Target: Beta-lactamase hydrolase-like protein phosphatase-like domain-containing protein, from Cyanobacteriota (possibly one domain of it): MFKNITENLAVGSITDVETLTEIQEKGYKTLIDLCPLAEGNKLDEATMKNLGFDYVSIPVSMQTLNQQTLNSFITAVKESSQPIYTRCASGLRASVFTLITLAMQEHWTEEKYQREFNTLGLQHKPNCPLADFAHTCLTE

Starting binder, a nanobody numbered sequentially along its chain: EVQLVESGGGQVETGGSLRLSCQASGSTSSIAAVAWFRQRPGKEREFVATIRISDGKTTYGSSVKGRFTISRDNAKSTVYLQMNSLKPEDTAVYYCYAPEEFSESWGQGTQVTVSS

The two are predicted to dock like this:
């Protein structure tokens, strides 16, 4: 999965080096990796730097789904060289964190957030903690 | 819902070997990886090894690399941790862990004790 949210922010689930090389050649400067090490899909930092990315690791899991982790992500988006590709295992965490960041920056309603989320063709599981987290961030 | 059951723990002398097993049951088709963690006395849980279920790619913690091997038998829904050249500092409760996107499963733990 590779999907543009804006001209400068893309999200997805790409893991293979060949496709990541193509993304870098499109001009993407920063890769933000949300995969925890134990999931087995975390990218190798040295390999990503050798491809030409600035690599940022911000693991998002049940233990780290909190405001501090979101704040780290918001800071990374603000301070990193654009365009930015943010990835996780399915693209869901990457999409939600990116859309929350935009929603906070641009003062979106939760309705607008949901419309932008729906354009990505992703679905939350029933009782998804990530959906609950997004709701909380956007209503408080 | 996924359940994980560890087995194979016990007491062994320094330099010895043990093989731990982690059997998964329930909704196992969604498991993308299985990891081992351990908790040494007075320490936080630490990463030991992980295996990606789709292609068998393995990653090891620096303290166990070269001594431990993680492997899988997908037909039995089982992941193994072969522990060789054991040291007293490997004494810990070993936990099997299956990360899912915002739904995670831990086993109950199995004690490994390495005597001098």
């Amino acid at each position: 999965m590779f999907k543009n949210i804006t001209e400068n922010l893309a999200v997805g689930s790409i893991t293979d080096v060949e496709t990541l090389t193509e993304i870098q050649e499109k001009g993407y400067k920063t890769l933000i990796d949300l995969c925890p090490l134990a999931e087995g899909n975390k990218l190798d930092e040295a390999t990503m730097k050798n491809l030409g990315f600035d690599y940022v690791s911000i693991p998002v899991s049940m233990q780290t789904l909190n405001q501090q982790t979101l704040n780290s992500f918001i800071t990374a988006v603000k301070e990193s060289s654009q365009p930015i590709y943010t990835r996780c295992a399915s693209g869901l965490r990457a999409s939600v964190f990116t859309l929350i960041t935009l929603a906070m920056q641009e003062h979106w309603t939760e309705e607008k957030y949901q419309r932008e989320f729906n354009t990505l063709g992703l679905q939350h599981k029933p009782n998804c903690p990530l959906a609950d987290f997004a709701h909380t961030c956007l209503t408080e | 819902e996924v359940q994980l059951v560890e087995s194979g723990g016990g007491q062994v002398e320094t330099g010895g070997s043990l093989r731990l097993s982690c059997q998964a049951s329930g909704s196992t088709s969604s498991i993308a990886a299985v990891a081992w963690f351990r908790q040494r006395p007075g320490k936080e849980r630490e990463f030991v090894a992980t295996i990606r279920i789709s292609d068998g790619k393995t990653t090891y913690g620096s303290s166990v690399k070269g001594r431990f091997t993680i492997s899988r038998d997908n037909a039995k829904s089982t992941v193994y941790l072969q522990m060789n050249s054991l040291k007293p500092e490997d004494t810990a409760v070993y936990y099997c862990y299956a990360p899912e996107e915002f739904s995670e499963s831990w086993g109950q733990g199995t004690q490994v004790t390495v005597s001098s």

Every structure and every binding effect described here was computed, not measured.

## Step 1: Phe102 to Leu

In the Phe102 to Leu variant, predicted recognition of the target was intact, about level with the starting design, which therefore stayed the incumbent. Residue 102 sat in CDR3, where Phe lay across the target's Val60, Ser61, Met62, Leu65, Arg93, Pro129 and Leu130. Leu kept all of these except Pro129, and elsewhere the binder's Arg52 lost its hydrogen bond to the target's Asn41. Leu is also nonpolar, which may be why it could stand in for Phe.

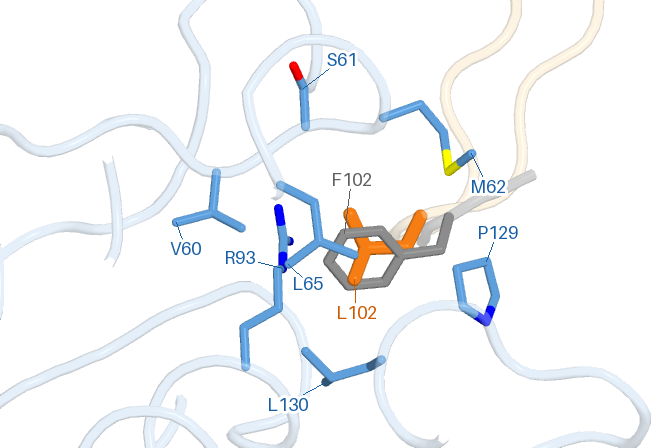
Phe102 to Leu, with the old side chain in gray, the new one in orange and target residues Val60, Ser61, Met62, Leu65, Arg93, Pro129 and Leu130 in blue. In every panel, a dashed line is a polar contact in that particular model; the text counts only contacts that most of the models share.

## Step 2: Arg52 to Val

For the binder in complex with the target, Arg52 to Val was predicted to be an affinity-enhancing change, and it was carried forward. In CDR2, Arg52 had hydrogen-bonded to the target's Asn41 and to the backbone of its Gly40. Val52 gave up both bonds and rested against Gly40 instead, while the binder's Ala35 gained packing against the target's Ala38. A compact, nonpolar side chain may simply have suited this spot better than a long, charged one.

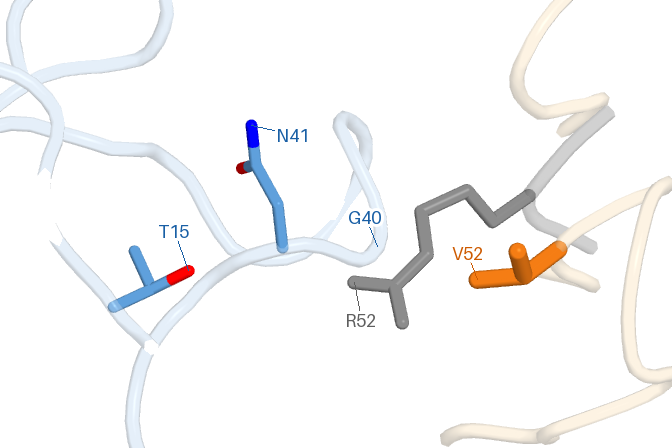
Arg52 to Val, shown with target residues Thr15, Gly40 and Asn41.

## Step 3: Ala33 to Asn with Ala35 to Trp

Introducing Ala33 to Asn and Ala35 to Trp into the binder sharply decreased its predicted affinity for the target, so the incumbent stayed. Both positions were in CDR1. Ala33 had made only marginal contact with the target's Ala38 and Glu39, and Ala35 had packed against Ala38. The model could not place the double mutant reliably, so its new contacts could not be read. Both replacements were larger than Ala and may have crowded the interface, but the pair did not show which mattered more.

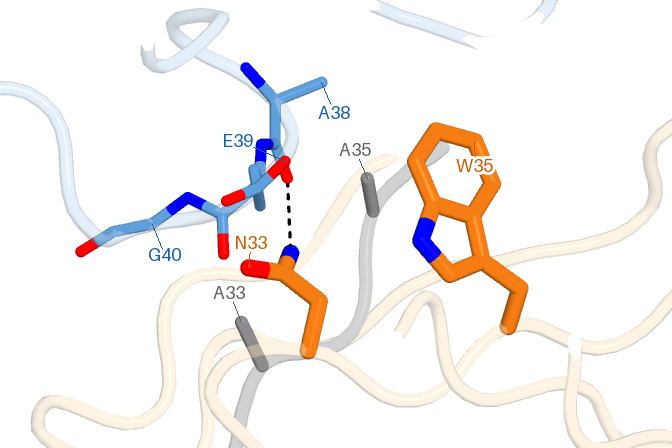
Ala33 to Asn and Ala35 to Trp, shown with target residues Ala38, Glu39 and Gly40.

## Step 4: Ala35 to Phe

If Ala35 to Phe was made, the binder was predicted to bind the target far worse, and the incumbent was kept. Here the CDR1 position was changed alone. Ala35 had packed against the target's Ala38; with Phe there, no dependable placement emerged. The likeliest reason is size, since an aromatic ring needs much more room than a methyl group.

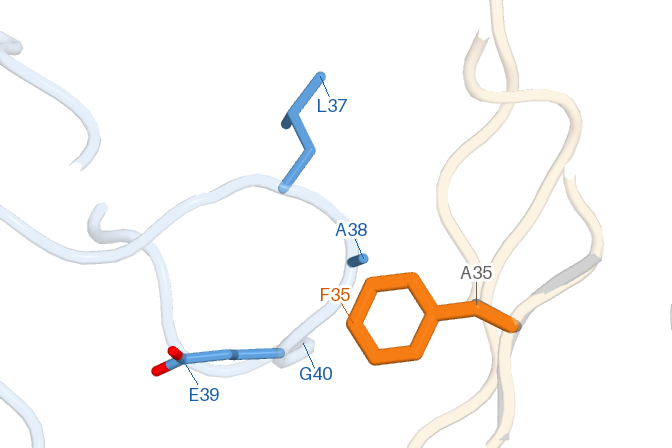
Ala35 to Phe, with the variant laid onto the earlier design's pose, near target residues Leu37, Ala38, Glu39 and Gly40.

## Step 5: Pro99 to Lys with Phe102 to Tyr

For the variant with Pro99 to Lys and Phe102 to Tyr, predicted binding to the target probably deteriorated, and by a large margin; the incumbent stayed. Both mutations were in CDR3. Lys99 kept Pro99's packing against the target's Glu39 and added a salt bridge to it, but also brought a positive charge close to the target's Arg93. Tyr102 left Phe102's surroundings (Ser61, Met62, Leu65, Arg93, Pro129 and Leu130) for Ser90, Leu92 and Lys125. The whole pose shifted, and the binder's Glu101 lost its hydrogen bond to Ser90 and its salt bridge to Arg93. That loss may have outweighed the new salt bridge, though the two mutations could not be judged separately.

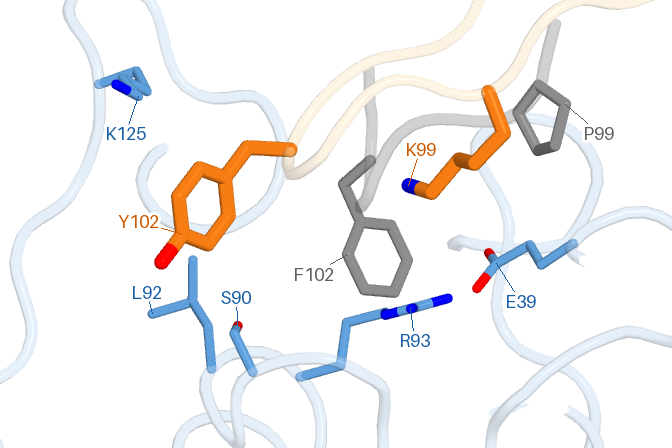
Phe102 to Tyr and Pro99 to Lys, with the old binder laid onto the new pose, near target residues Glu39, Ser90, Leu92, Arg93 and Lys125.

## Step 6: Phe102 to Thr with Glu104 to Asp

In the variant with Phe102 to Thr and Glu104 to Asp, predicted recognition of the target was better, and both CDR3 mutations were carried forward. Thr102 exchanged Phe102's broad contacts for packing against the target's Cys128. Asp104 did what Glu104 had done, packing against Met62 and hydrogen-bonding to Gln63. Meanwhile the binder's Glu101 gained a hydrogen bond to the backbone of the target's Ser90, which may have contributed. The two mutations came together, so neither could be credited alone.

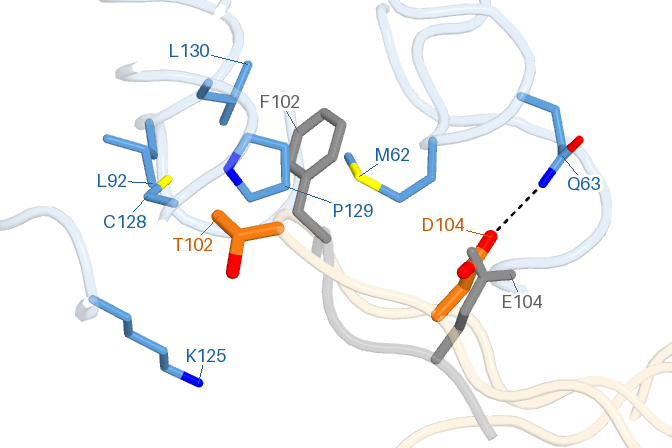
Phe102 to Thr and Glu104 to Asp, shown with target residues Met62, Gln63, Leu92, Lys125, Cys128, Pro129 and Leu130.

## Step 7: Ala33 to Tyr with Val52 to Thr

For the binder in complex with the target, Ala33 to Tyr plus Val52 to Thr was predicted to be a strongly affinity-reducing change, and the incumbent stayed. Ala33, in CDR1, had packed against the target's Glu39, and Val52, in CDR2, against Gly40. The modelled complex became too uncertain to show what replaced those contacts. Tyr is far bulkier than Ala, so crowding at position 33 is plausible, but the share due to Thr52 remained unknown.

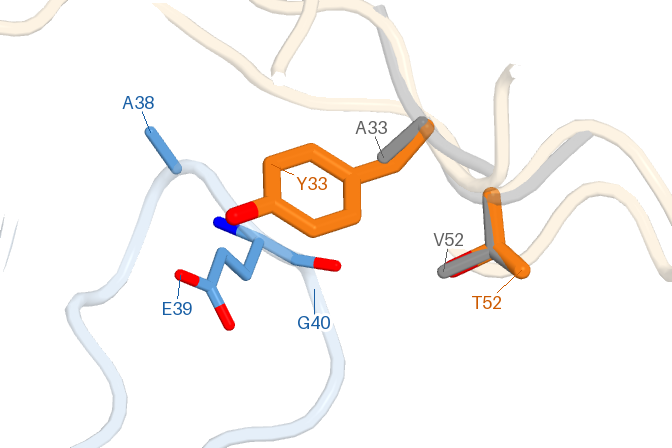
Ala33 to Tyr and Val52 to Thr, with the variant laid onto the earlier design's pose, near target residues Ala38, Glu39 and Gly40.

## Step 8: Thr50 to Ser

Introducing Thr50 to Ser into the binder sharply decreased its predicted affinity for the target, and the incumbent was retained. Thr50, in CDR2, had packed against the target's Ala38 and hydrogen-bonded to that residue's backbone. Ser50 kept the packing, but its hydrogen bond went to the backbone of Leu37 instead. Ser lacks Thr's extra methyl group, which may have mattered, yet the contacts did not account for so large a drop.

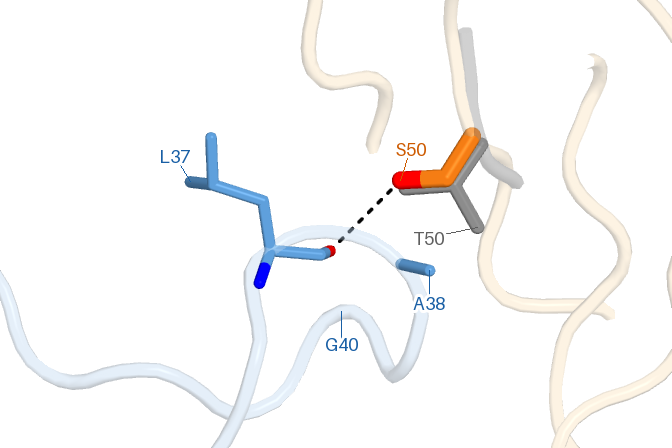
Thr50 to Ser, shown with target residues Leu37, Ala38 and Gly40.

## Step 9: Glu100 to Gly

If Glu100 to Gly was made, the binder was predicted to bind the target better, and the mutation was carried forward. Glu100, in CDR3, had no steady partner on the target. Gly100 made only glancing contact with the target's Glu39 and Met62, too little to explain the gain. Losing a charged side chain that had no steady partner may have helped, but that is a tentative reading.

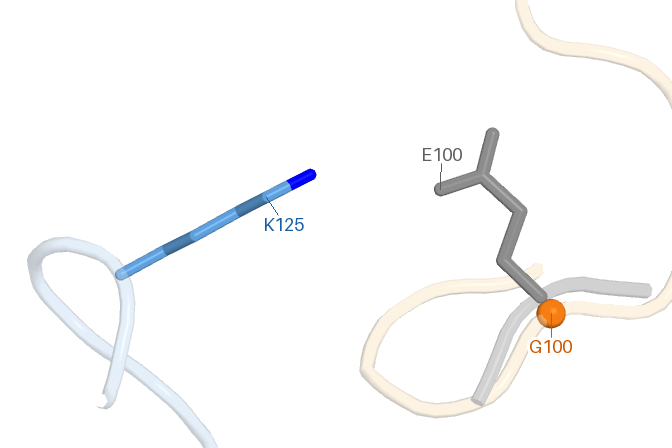
Glu100 to Gly, shown with target residue Lys125.

## Step 10: Pro99 to Ile with Glu101 to Ala

For the variant with Pro99 to Ile and Glu101 to Ala, predicted binding to the target probably deteriorated, again by a large margin, and the incumbent stayed. Both residues were in CDR3. Pro99 had packed against the target's Glu39. Glu101 had packed against Ala89, Ser90 and Arg93, hydrogen-bonded to Ser90 and its backbone, and formed a salt bridge with Arg93. The variant's placement was not trustworthy. Ala has no charge with which to pair with Arg93, a likely part of the loss, though the effect of Ile99 was not separated.

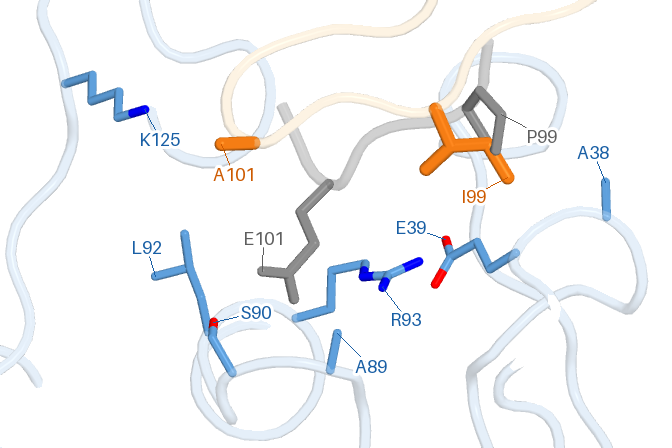
Glu101 to Ala and Pro99 to Ile, with the variant laid onto the earlier design's pose, near target residues Ala38, Glu39, Ala89, Ser90, Leu92, Arg93 and Lys125.

## Step 11: Pro99 to Val

In the Pro99 to Val variant, predicted recognition of the target was poorer, so the incumbent was kept. This mutation tested the CDR3 position by itself. Pro99's packing against the target's Glu39 thinned to a slight touch on Ala38 and Glu39, and the neighboring Glu101 lost its packing against Ala89 and Ser90. Pro stiffens a backbone in a way Val does not, so the loop may have been held less well.

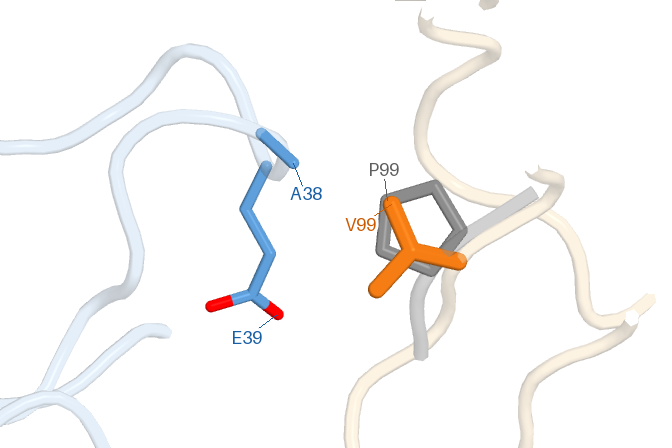
Pro99 to Val, shown with target residues Ala38 and Glu39.

## Step 12: Thr50 to Tyr with Glu101 to Asp

For the binder in complex with the target, Thr50 to Tyr plus Glu101 to Asp was predicted to be a strongly affinity-reducing change, and the incumbent stayed. In CDR2, Thr50 had packed against the target's Ala38 and hydrogen-bonded to its backbone; in CDR3, Glu101 had held Ser90 and Arg93. Neither set of contacts could be followed, because the predicted arrangement was unreliable. Tyr's bulk may have been disruptive. Asp kept the negative charge on a shorter side chain, and its own effect could not be isolated.

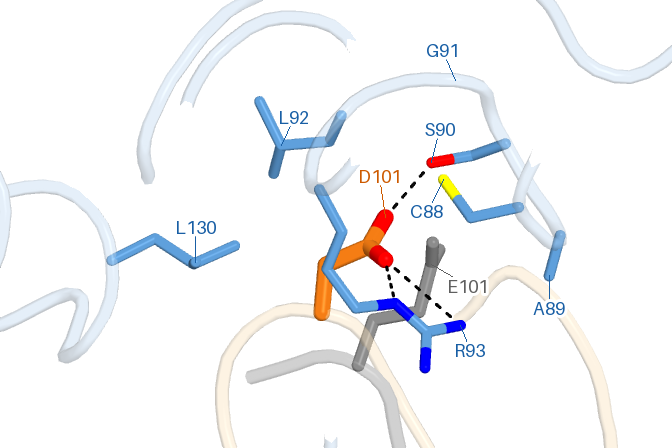
The Glu101 to Asp part of the double mutant, shown with target residues Cys88, Ala89, Ser90, Gly91, Leu92, Arg93 and Leu130.

## Step 13: Thr50 to Ala

Introducing Thr50 to Ala into the binder decreased its predicted affinity for the target, and the incumbent remained. Ala50 still packed against the target's Ala38 from CDR2, but the hydrogen bond to that residue's backbone was gone. Ala has no hydroxyl group to make it, which probably contributed. The contacts did not explain why this loss was milder than the one with Ser.

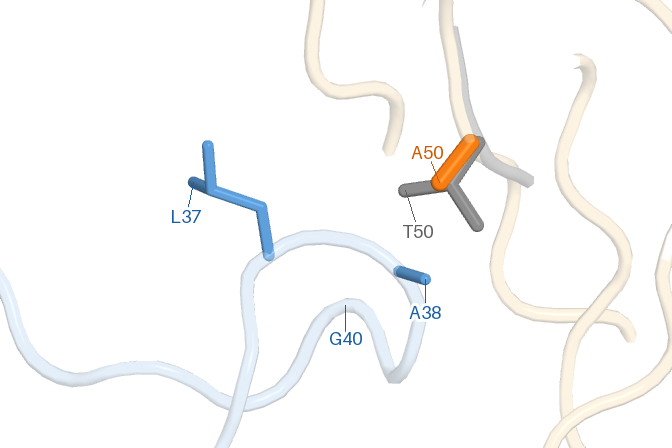
Thr50 to Ala, shown with target residues Leu37, Ala38 and Gly40.

## Step 14: Val52 to His

If Val52 to His was made, the binder was predicted to bind the target worse, so the incumbent was retained. His52 still packed against the target's Gly40 from CDR2, as Val52 had, so the listed contacts did not reveal the cause. His is larger and more polar than Val, which may have suited this spot less well.

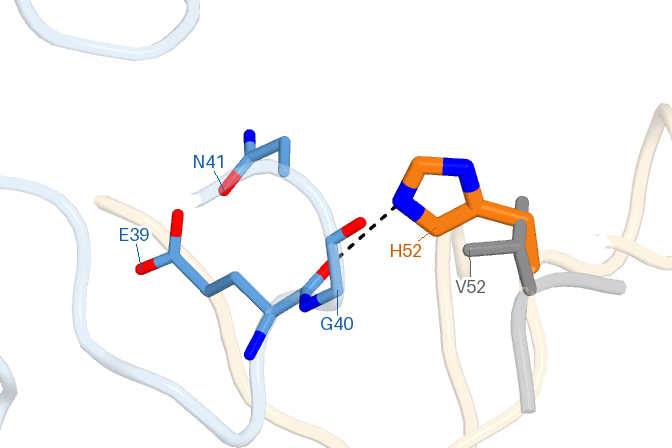
Val52 to His, shown with target residues Glu39, Gly40 and Asn41.

## Step 15: Ala33 to Ser with Ala35 to Leu

For the variant with Ala33 to Ser and Ala35 to Leu, predicted binding to the target probably deteriorated greatly, and the incumbent stayed. In CDR1, Ala33 had packed against the target's Glu39 and Ala35 against Ala38. No firm placement was found for the variant. Leu's extra bulk at position 35 may have been the problem, although Ser33 could not be ruled out.

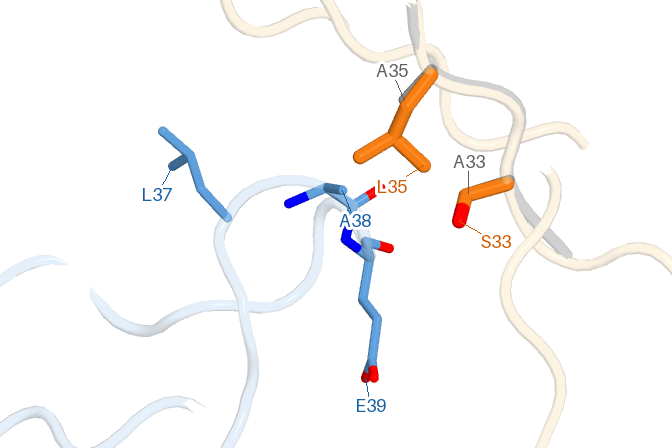
Ala35 to Leu and Ala33 to Ser, with the variant laid onto the earlier design's pose, near target residues Leu37, Ala38 and Glu39.

## Step 16: Ala35 to Gly

In the Ala35 to Gly variant, predicted recognition of the target was poorer, and the incumbent was kept. Gly35, in CDR1, had no steady contact where Ala35 had packed against the target's Ala38. Two other binder residues also lost ground: Ala33 its packing against Glu39, and Asp104 its hydrogen bond to Gln63. Gly lacks the methyl group that Ala offered, which probably left this spot underfilled.

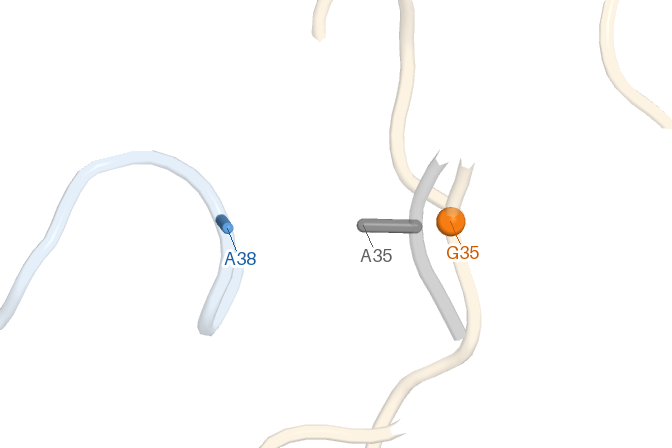
Ala35 to Gly, shown with target residue Ala38.

## Step 17: Ala33 to Met

For the binder in complex with the target, Ala33 to Met was predicted to be a strongly affinity-reducing change, and the incumbent stayed. Ala33 had packed against the target's Glu39 from CDR1. Met33 left the model without a placement worth interpreting. Met is much longer than Ala, so lack of room is a reasonable inference.

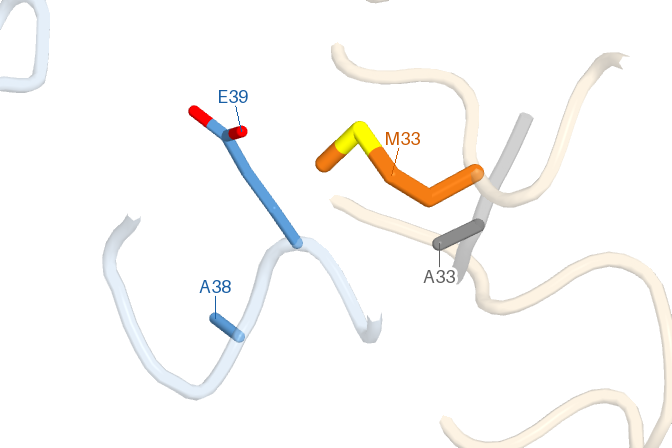
Ala33 to Met, shown with target residues Ala38 and Glu39.

## Step 18: Lys57 to Phe with Tyr97 to Arg

Introducing Lys57 to Phe and Tyr97 to Arg into the binder sharply decreased its predicted affinity for the target, so the incumbent was unchanged. Lys57, in CDR2, had only grazed the target's Gly40, while Tyr97, in CDR3, had packed against Ala38. The new complex could not be modelled with confidence. Replacing an aromatic ring with a charged chain beside Ala38 may have hurt, but the two mutations were not separated.

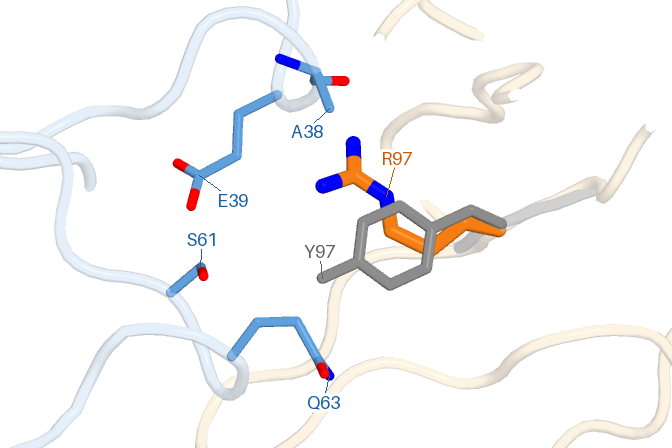
The Tyr97 to Arg part of the double mutant, with the variant laid onto the earlier design's pose, near target residues Ala38, Glu39, Ser61 and Gln63.

## The overall best

The best design was the incumbent from step 9, carrying Arg52 to Val, Phe102 to Thr, Glu104 to Asp and Glu100 to Gly. It was predicted to bind far better than the starting nanobody.

Final binder: EVQLVESGGGQVETGGSLRLSCQASGSTSSIAAVAWFRQRPGKEREFVATIVISDGKTTYGSSVKGRFTISRDNAKSTVYLQMNSLKPEDTAVYYCYAPGETSDSWGQGTQVTVSS

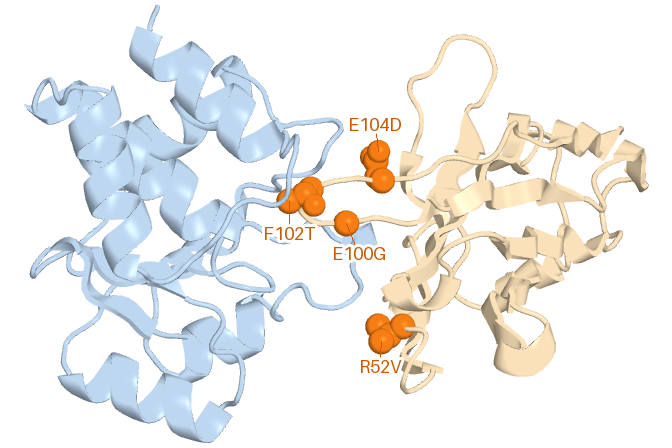
The whole final complex, with the target in pale blue, the binder in pale orange and the side chains that differ from the start as orange spheres.

## What this target wants from a binder

The predictions favor a close, mostly nonpolar fit around the target's Leu37 to Gly40. Small side chains suit CDR1: Ala at position 35 outranked both Gly and Phe, and Ala at 33 outranked Met. Position 52 favors compact, nonpolar Val over Arg or His. Position 50 favors Thr, which both packs and hydrogen-bonds; Ser and Ala each fell short. Phe37, Phe47 and Tyr97 also pack here, but the first two were never varied, and Tyr97 was changed only alongside another residue.

In CDR3, Pro99 is favored over Val beside Glu39. An acidic residue at 101 appears valuable for pairing with Arg93 and Ser90, though it was changed only in pairs. Asp104 keeps the link to Gln63. Position 102 tolerated Leu in place of Phe, and Thr did well there together with Asp104. Gly is favored at 100, for reasons the contacts leave open.

What the predictions advise against is bulk at positions 33 and 35, a larger or more polar residue than Val at 52, and, more tentatively, loss of the negative charge at 101.